The binder, a nanobody, covers a patch of strands and loops on a bacterial DUF427 domain-containing protein. This surface mixes aromatic side chains and leucines with asparagines and a few charged residues.

Target sequence: MKAIWNNKVIAQSNNTVLVQGNEYFPPDSILKEYFSMTELHTTCPLKGVASYYNINVDGDENLEGAWFYPNPKPGYENISNYVAFWNGIKIEHD

Starting nanobody: QVQLQESGGGLVQAGGSLRLSCAASGSISSFSAMGWYRQAPGKQREFVAISGRRATYYAGSVKGRFTISRDNAKNTVYLQMNSLEPEDTAVYYCNVQSPQVNYWGQGTQVTVSA

Here is the predicted structure of the unmutated complex.
């Protein structure tokens, strides 16, 4: 699996987890230089509170383009801190 | 459950324009992004444009030629496509997404003749 923004790979792993149609990347599989924390939080009744990253690839931004659950609710421990993508970020299957 | 209906596709000569529309039925959160992807024959589906929560994003190949707009009262997203080129020929898919949810339309064919 690869996540791609502006023709750059921003995450890559063979160990993604598919949950409710979203591929969740291990936290050590992201290229951290492209990611920065936001103050945005949202609550999923099932998974808990999501935190968000901004994506910046050499000045090409995707604001709030990734999310993760630092403390997921019971039943979702396997995606703790795993990173999922939306907002036009491409997921490519290898 | 959200259902998406695209319209406005067709055949146009190079240099021409088309406007795509996509109406969403069902409840859509104001947090959701609405946008367009396309798939040419023998290629992977690629990002075109999205009207997101904070900003609008375009693929580099369409910047300056395509304009996305959104009518939240009608749950409808539009893609104004100007200066069309044969390389823009594809099935165009409407997309509605939130961090946990991803809905796709059936697609509308756009064909740009030389």
């Amino acid at each position: 699996m690869k996540a791609i923004w502006n023709n750059k790979v921003i995450a890559q792993s063979n160990n993604t987890v598919l949950v409710q149609g979203n591929e969740y990347f291990p936290p050590d599989s992201i290229l951290k230089e492209y990611f920065s924390m936001t103050e945005l939080h949202t609550t999923c009744p099932l998974k808990g509170v999501a935190s968000y990253y901004n994506i910046n690839v050499d000045g090409d931004e995707n604001l709030e383009g990734a999310w993760f659950y630092p403390n997921p609710k019971p039943g979702y421990e396997n995606i703790s801190n795993y990173v999922a993508f939306w907002n036009g970020i491409k997921i490519e299957h290898d | 459950q959200v259902q998406l209906q695209e319209s406005g596709g067709g055949l146009v000569q190079a240099g021409g324009s088309l406007r795509l529309s996509c109406a969403a039925s069902g409840s859509i959160s104001s947090f959701s992004a609405m946008g367009w992807y396309r798939q040419a024959p023998g290629k992977q589906r690629e990002f075109v444009a999205i009207s997101g929560r904070r900003a609008t994003y375009y693929a580099g190949s369409v910047k300056g030629r395509f304009t996305i707009s959104r009518d939240n009262a009608k749950n409808t997203v539009y893609l104004q496509m100007n200066s069309l080129e044969p390389e823009d020929t594809a099935v165009y898919y409407c997309n509605v997404q939130s961090p946990q949810v991803n809905y796709w339309g059936q697609g509308t064919q756009v064909t740009v003749s030389a």

Residues are numbered sequentially along each chain, without an antibody numbering scheme. All structures and binding effects described here are computed predictions, not measurements.

At the start, the binder's CDR1 lies against target W86 and its neighbors, CDR2 reaches target L40, N87 and the stretch from N62 to E64, and CDR3 extends toward target W67 and Y69. Each variant is made from, and compared with, the parent sequence, meaning the best design up to that point.

## Variant 1: I50Y+R53A

Both substitutions fall in CDR2, where I50 rests against target N87, and R53 touches target L40 and forms a salt bridge with target E64. The modelled interaction gets weaker, so the pair is dropped. No reliable binding orientation emerges. Crowding by tyrosine or loss of the arginine's contacts could be responsible, and this variant cannot separate them.

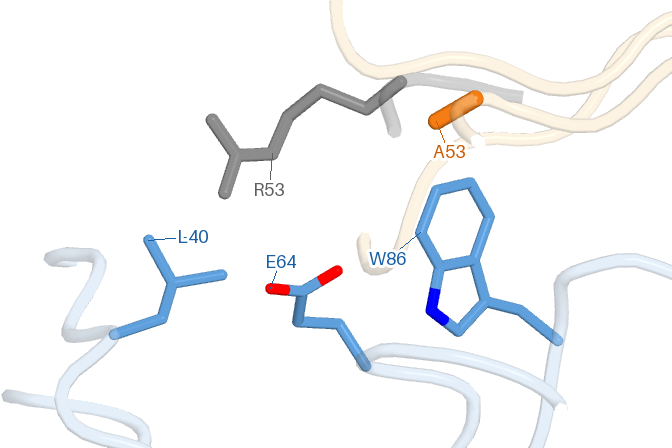
R53A is shown with the old side chain in gray, the new one in orange, and target L40, E64 and W86 in blue. These views use one predicted model apiece and draw its polar contacts as dashes; the text goes by what most predictions agree on, which may be fewer bonds.

## Variant 2: Q97M

Q97 in CDR3 lies against target W86 and hydrogen-bonds to the backbone of target N87. With methionine, predicted binding is essentially unchanged, and the parent sequence keeps glutamine. M97 loses the hydrogen bond but touches both target W67 and W86, so added nonpolar contact may offset the polar loss.

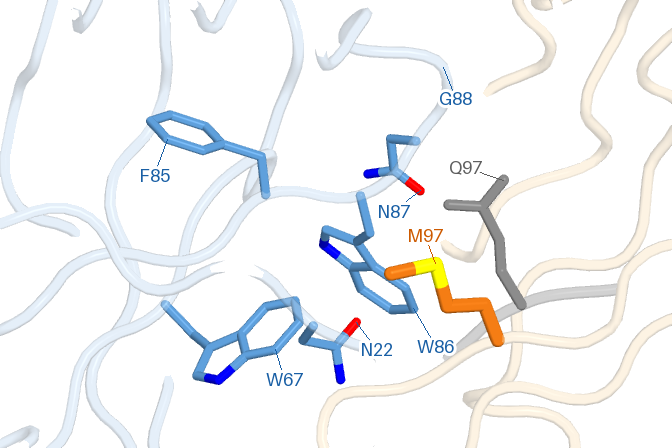
Q97M appears among target N22, W67, F85, W86 and N87.

## Variant 3: R54Y+Y57F

In CDR2, R54 contacts target L63 and pairs with target E64, while Y57 meets target W5 and N62 and hydrogen-bonds to the L63 backbone. The variant is far less likely to bind, by the model, and is discarded. It cannot be placed on the target with confidence. Removing the charge at 54 and the hydroxyl at 57 may loosen this loop's hold, though neither substitution can be blamed individually.

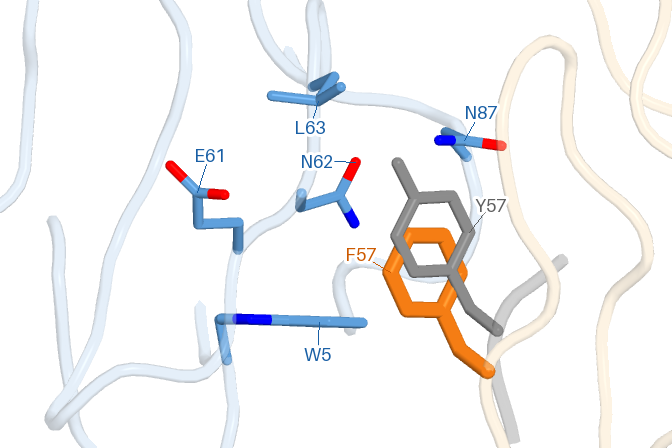
Y57F is drawn with target W5, E61, N62, L63 and N87.

## Variant 4: A33G

This substitution removes the methyl group that A33 in CDR1 sets against target W86. The modelled interaction gets stronger, and A33G enters the parent sequence.

G33 only grazes W86, but other contacts change. Binder Y57 now reaches target N87, and binder Q97 trades its hydrogen bond to the N87 backbone for one to target N22. The extra room, or glycine's backbone freedom, may let the surrounding loops settle more comfortably.

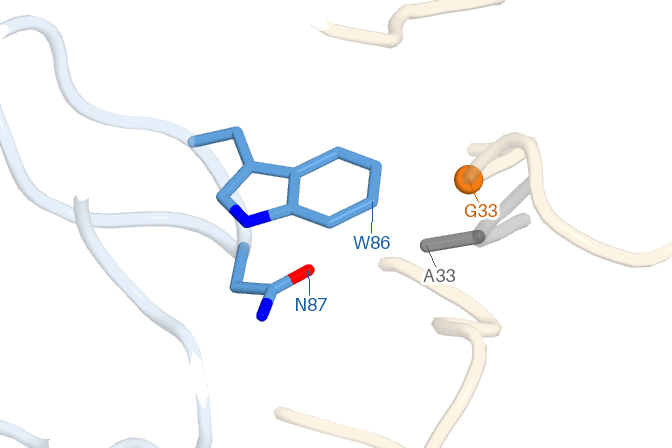
A33G sits beside target W86 and N87.

## Variant 5: S32A+Q100D

S32 in CDR1 makes only marginal contact with target W86. In the current parent sequence, Q100 in CDR3 touches target C44 and hydrogen-bonds to the backbone of target T43. By the model, the variant is more likely to bind, so both substitutions are carried forward.

A32 remains at the fringe of W86. D100 keeps the C44 contact and forms a salt bridge with target K47, while the backbone of binder S98 gains a hydrogen bond to target N22. The charge pair is a plausible contributor, but the gain cannot be assigned to either substitution alone.

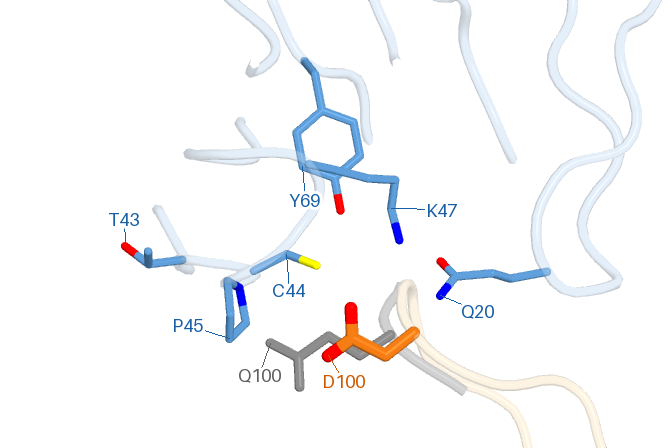
Q100D is shown near target T43, C44, K47 and Y69.

## Variant 6: R53V

Valine replaces the CDR2 arginine that leans on target L40 and pairs with target E64. The modelled interaction gets much weaker, and R53 stays. V53 loses both contacts and merely brushes target W86. Arginine probably suits this spot because its long stem can meet the leucine while its charged tip reaches the glutamate.

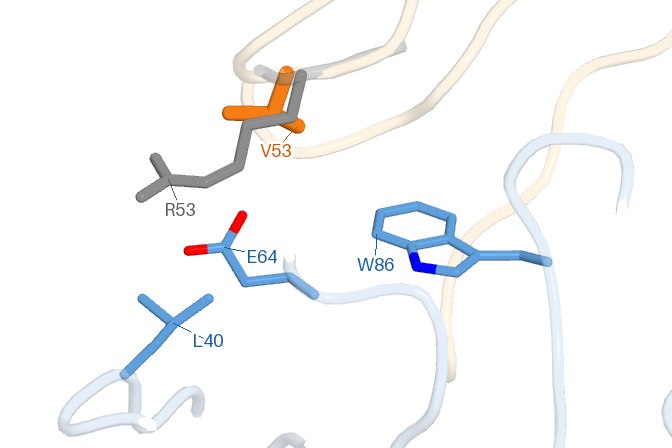
R53V appears with target L40, E64 and W86.

## Variant 7: F31Y

F31 in CDR1 nestles among target L40, T42, Y52 and W86, and the substitution adds a hydroxyl to its ring. This variant is less likely to bind, by the model, and is set aside. Y31 retains only the T42 contact, and binder D100 loses its salt bridge to target K47. The largely nonpolar site seems to accommodate the hydroxyl poorly, displacing the ring.

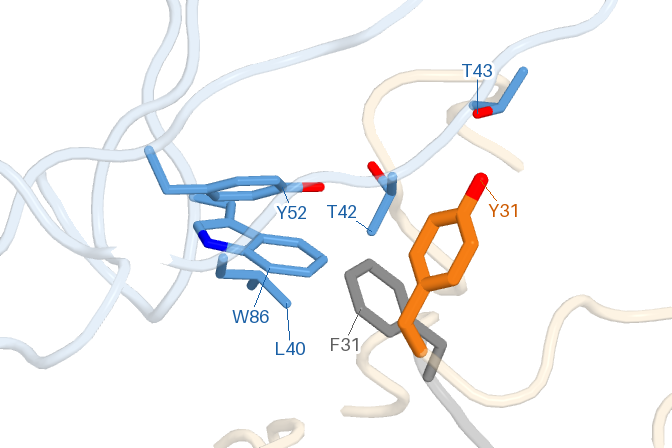
F31Y is drawn among target L40, T42, Y52 and W86.

## Variant 8: P99E

P99 in CDR3 holds its ring against target Y52 and W67 while its backbone hydrogen-bonds to target K47. Glutamate makes the modelled interaction far weaker, so proline remains.

E99 keeps the backbone bond and the W67 contact, and adds a hydrogen bond to target Y69. However, the Y52 contact disappears, as do the links from binder S98 to target N22 and from binder D100 to K47. Proline likely both fits the aromatic surface and shapes the loop for its neighbors.

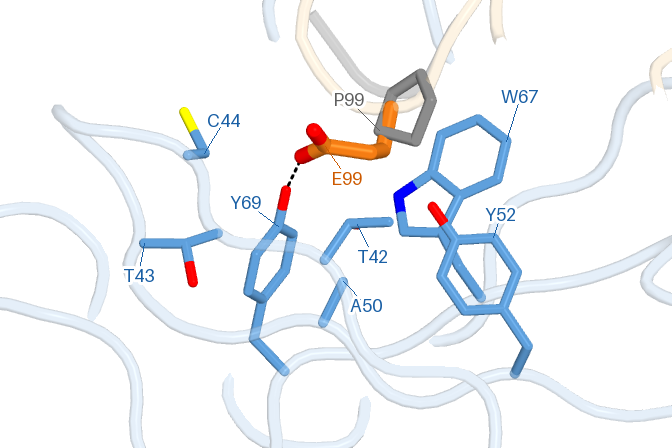
P99E is shown with target T42, Y52, W67 and Y69.

## Variant 9: N102G

N102 in CDR3 sits against target G21 and hydrogen-bonds to its backbone. With glycine here, the nanobody is much less likely to bind, by the model, and the substitution is rejected.

G102 makes no lasting contact. Binder Q97 loses hydrogen bonds to target N22 and the F85 backbone, and binder S98 loses its own to N22. New contacts from binder P99 to target N22 and W86 do not compensate, suggesting that N102 steadies a wider polar network.

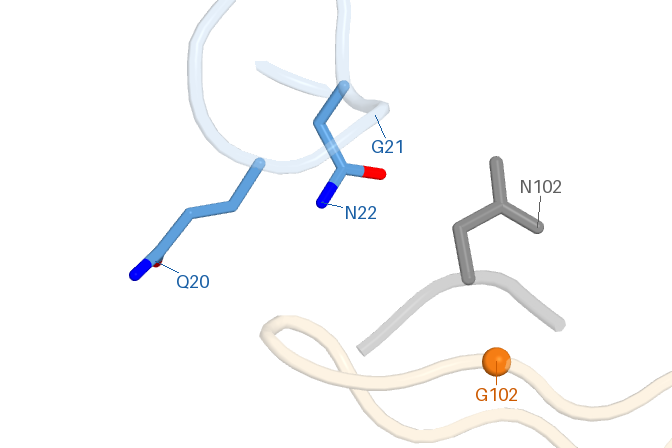
N102G lies next to target Q20, G21 and N22.

## Variant 10: G33H+Y57T

Binder G33 scarcely reaches target W86, whereas binder Y57 contacts target W5, N62 and N87 and bonds to the L63 backbone. Together the substitutions weaken the modelled interaction, and neither is kept. H33 meets W86 and N87, and binder P99 also reaches W86, but T57 has no stable partner. Losing the tyrosine may outweigh these additions, or histidine may itself crowd the site.

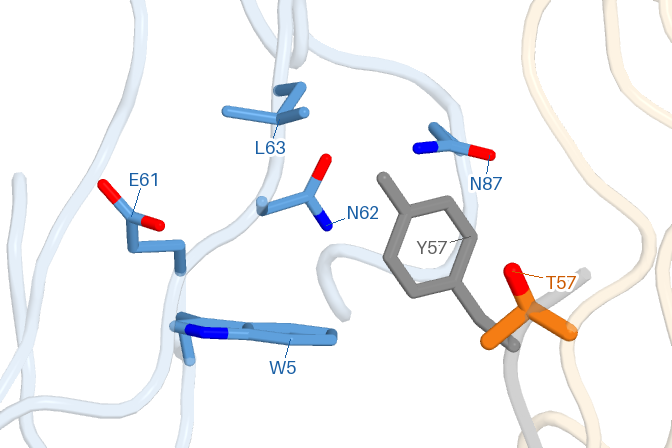
Y57T appears with target W5, E61, N62, L63 and N87.

## Variant 11: D100G

Glycine removes the CDR3 side chain that touches target C44 and pairs with target K47. Predicted binding stays about level, and the parent sequence retains D100.

The nanobody shifts, leaving G100 in faint contact with target N22 and W67. Binder F47 meets target W5, binder Y57 exchanges target N87 for E61, and binder K63 forms a salt bridge with target D60. Binder Q97 loses its bonds to target N22 and F85. The K47 salt bridge thus appears dispensable, at least when other contacts can replace it.

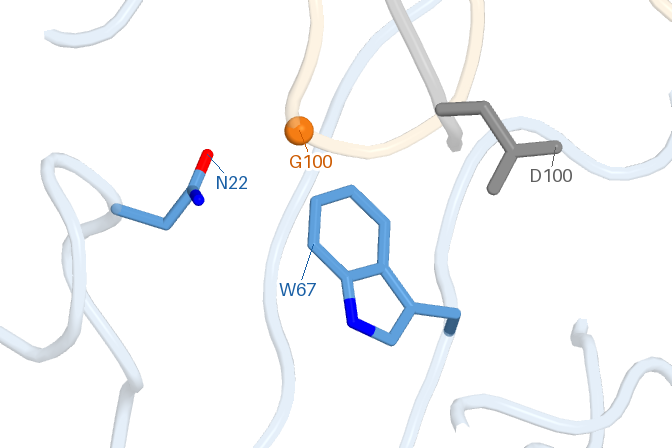
D100G is shown near target N22 and W67, with the old binder laid onto the new pose.

## Variant 12: I50V

I50 in CDR2 rests against target N87, and valine shortens it by one carbon. The modelled interaction gets stronger, making this the new parent sequence. V50 still touches N87, and the backbone of binder P99 gains a hydrogen bond to target N22. A smaller side chain may allow better seating, although the local contacts do not explain the gain.

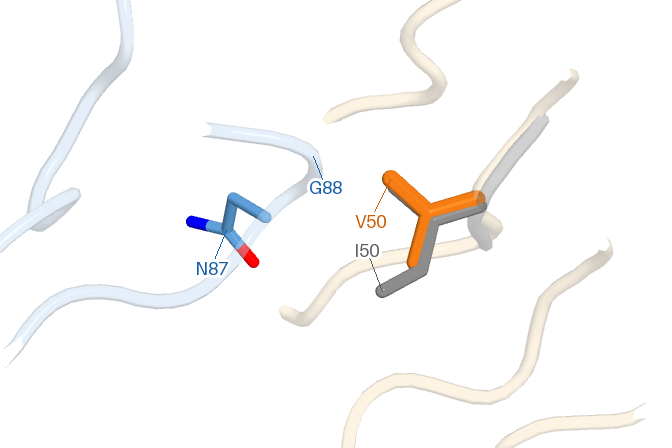
I50V is drawn beside target N87 and G88.

## Variant 13: R54I

R54 in CDR2 lies along target L63 and E64, forming a salt bridge with the latter. Isoleucine leaves the nanobody about as likely to bind, by the model, and is not adopted. I54 touches both residues without the charge pair. That bridge apparently adds little, perhaps because binder R53 also pairs with E64.

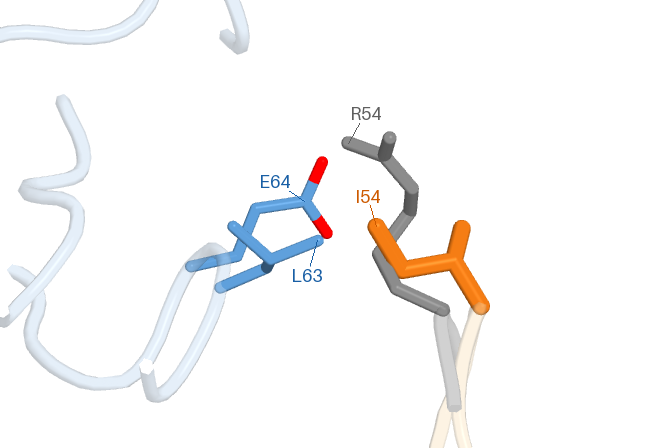
R54I appears alongside target L63 and E64.

## Variant 14: R54K

Lysine replaces the same arginine next to target L63 and E64, preserving the positive charge. The modelled interaction hardly changes, so R54 remains. K54 keeps the E64 salt bridge but loses the L63 contact. Taken with isoleucine, this suggests a fairly tolerant position.

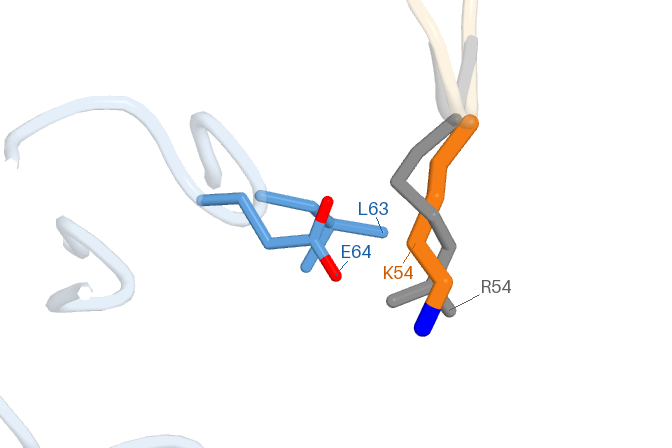
R54K is shown with target L63 and E64.

## Variant 15: Y57L

Y57 in CDR2 spans target W5, N62 and N87 and hydrogen-bonds to the backbone of target L63. By the model, the leucine variant is less likely to bind, and tyrosine stays. L57 only skims W5, N62 and N87, and the hydrogen bond is gone. Hydrophobicity alone seems insufficient without tyrosine's reach, flat ring and hydroxyl.

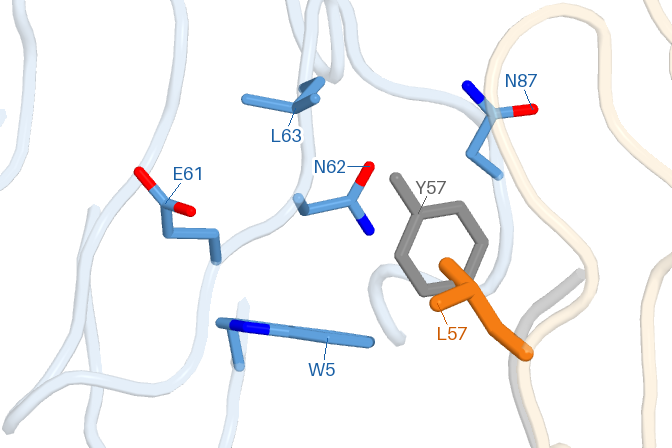
Y57L sits among target W5, E61, N62, L63 and N87.

## Variant 16: A32D+G33L

A32 and G33 in CDR1 both have only glancing contact with target W86. The modelled interaction becomes much weaker with this pair, which is dropped. D32 finds no consistent partner, L33 presses against target W86 and N87, and binder P99 loses target Y52. Leucine may wedge the surfaces apart, though an unpaired charge at 32 could also contribute.

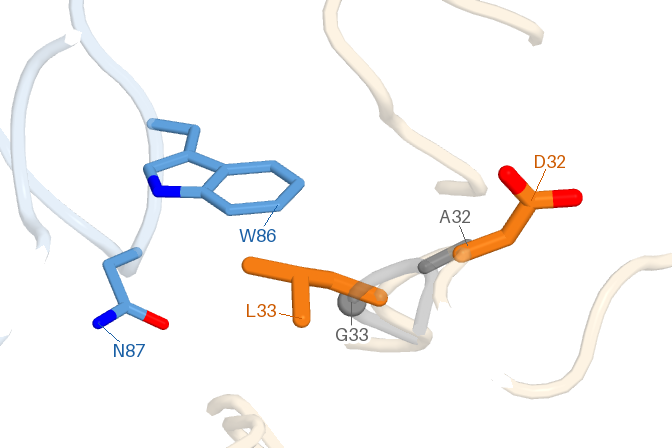
G33L and A32D are drawn near target W86 and N87.

## Variant 17: G33Y

Binder G33, at the edge of target W86, is here replaced on its own by tyrosine. The nanobody is far less likely to bind, by the model, and glycine is retained. The predicted placement is too uncertain to read contacts from. Lack of room is the likely cause, consistent with glycine outperforming alanine and with the histidine and leucine variants.

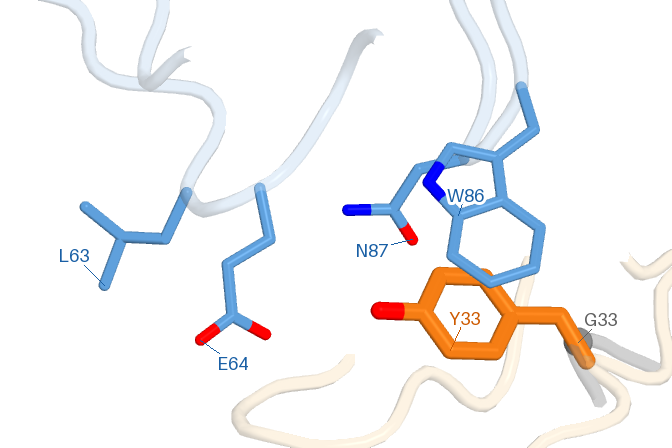
G33Y appears with target L63, E64, W86 and N87.

## The resulting design

The best design is variant 12, carrying S32A+A33G+I50V+Q100D. Its modelled interaction is much stronger than that of the starting nanobody, and its interface is predicted with confidence.

Final sequence: QVQLQESGGGLVQAGGSLRLSCAASGSISSFAGMGWYRQAPGKQREFVAVSGRRATYYAGSVKGRFTISRDNAKNTVYLQMNSLEPEDTAVYYCNVQSPDVNYWGQGTQVTVSA

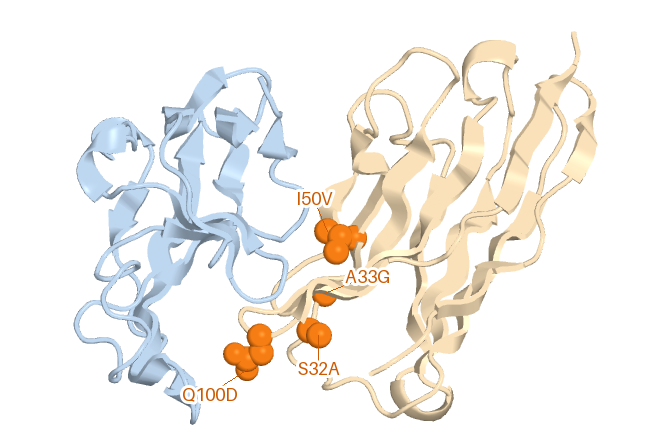
The final complex shows the target in pale blue, the binder in pale orange, and side chains that differ from the start as orange spheres.

## What this target wants from a binder

The predictions favor a nonpolar ring at binder position 31, with phenylalanine fitting among target L40, T42, Y52 and W86. In CDR2, they favor a long, positive R53 for target L40 and E64, and Y57 for aromatic contact combined with a hydrogen bond to the target L63 backbone. In CDR3, they favor P99 against target Y52 and W67, and a polar N102 at target G21, which appears to support the hydrogen bonds around target N22.

Near target W86 and N87, smaller side chains fare better in the model, with glycine preferred at binder position 33 and valine at 50. A32 and D100 are favored as a pair, although glycine at 100 does about as well. Binder positions 54 and 97 also allow some variation.

The changes to avoid, by these predictions, are bulk at binder position 33, a hydroxyl on the ring at 31, shorter side chains at 53, 57 or 102, and glutamate in place of P99.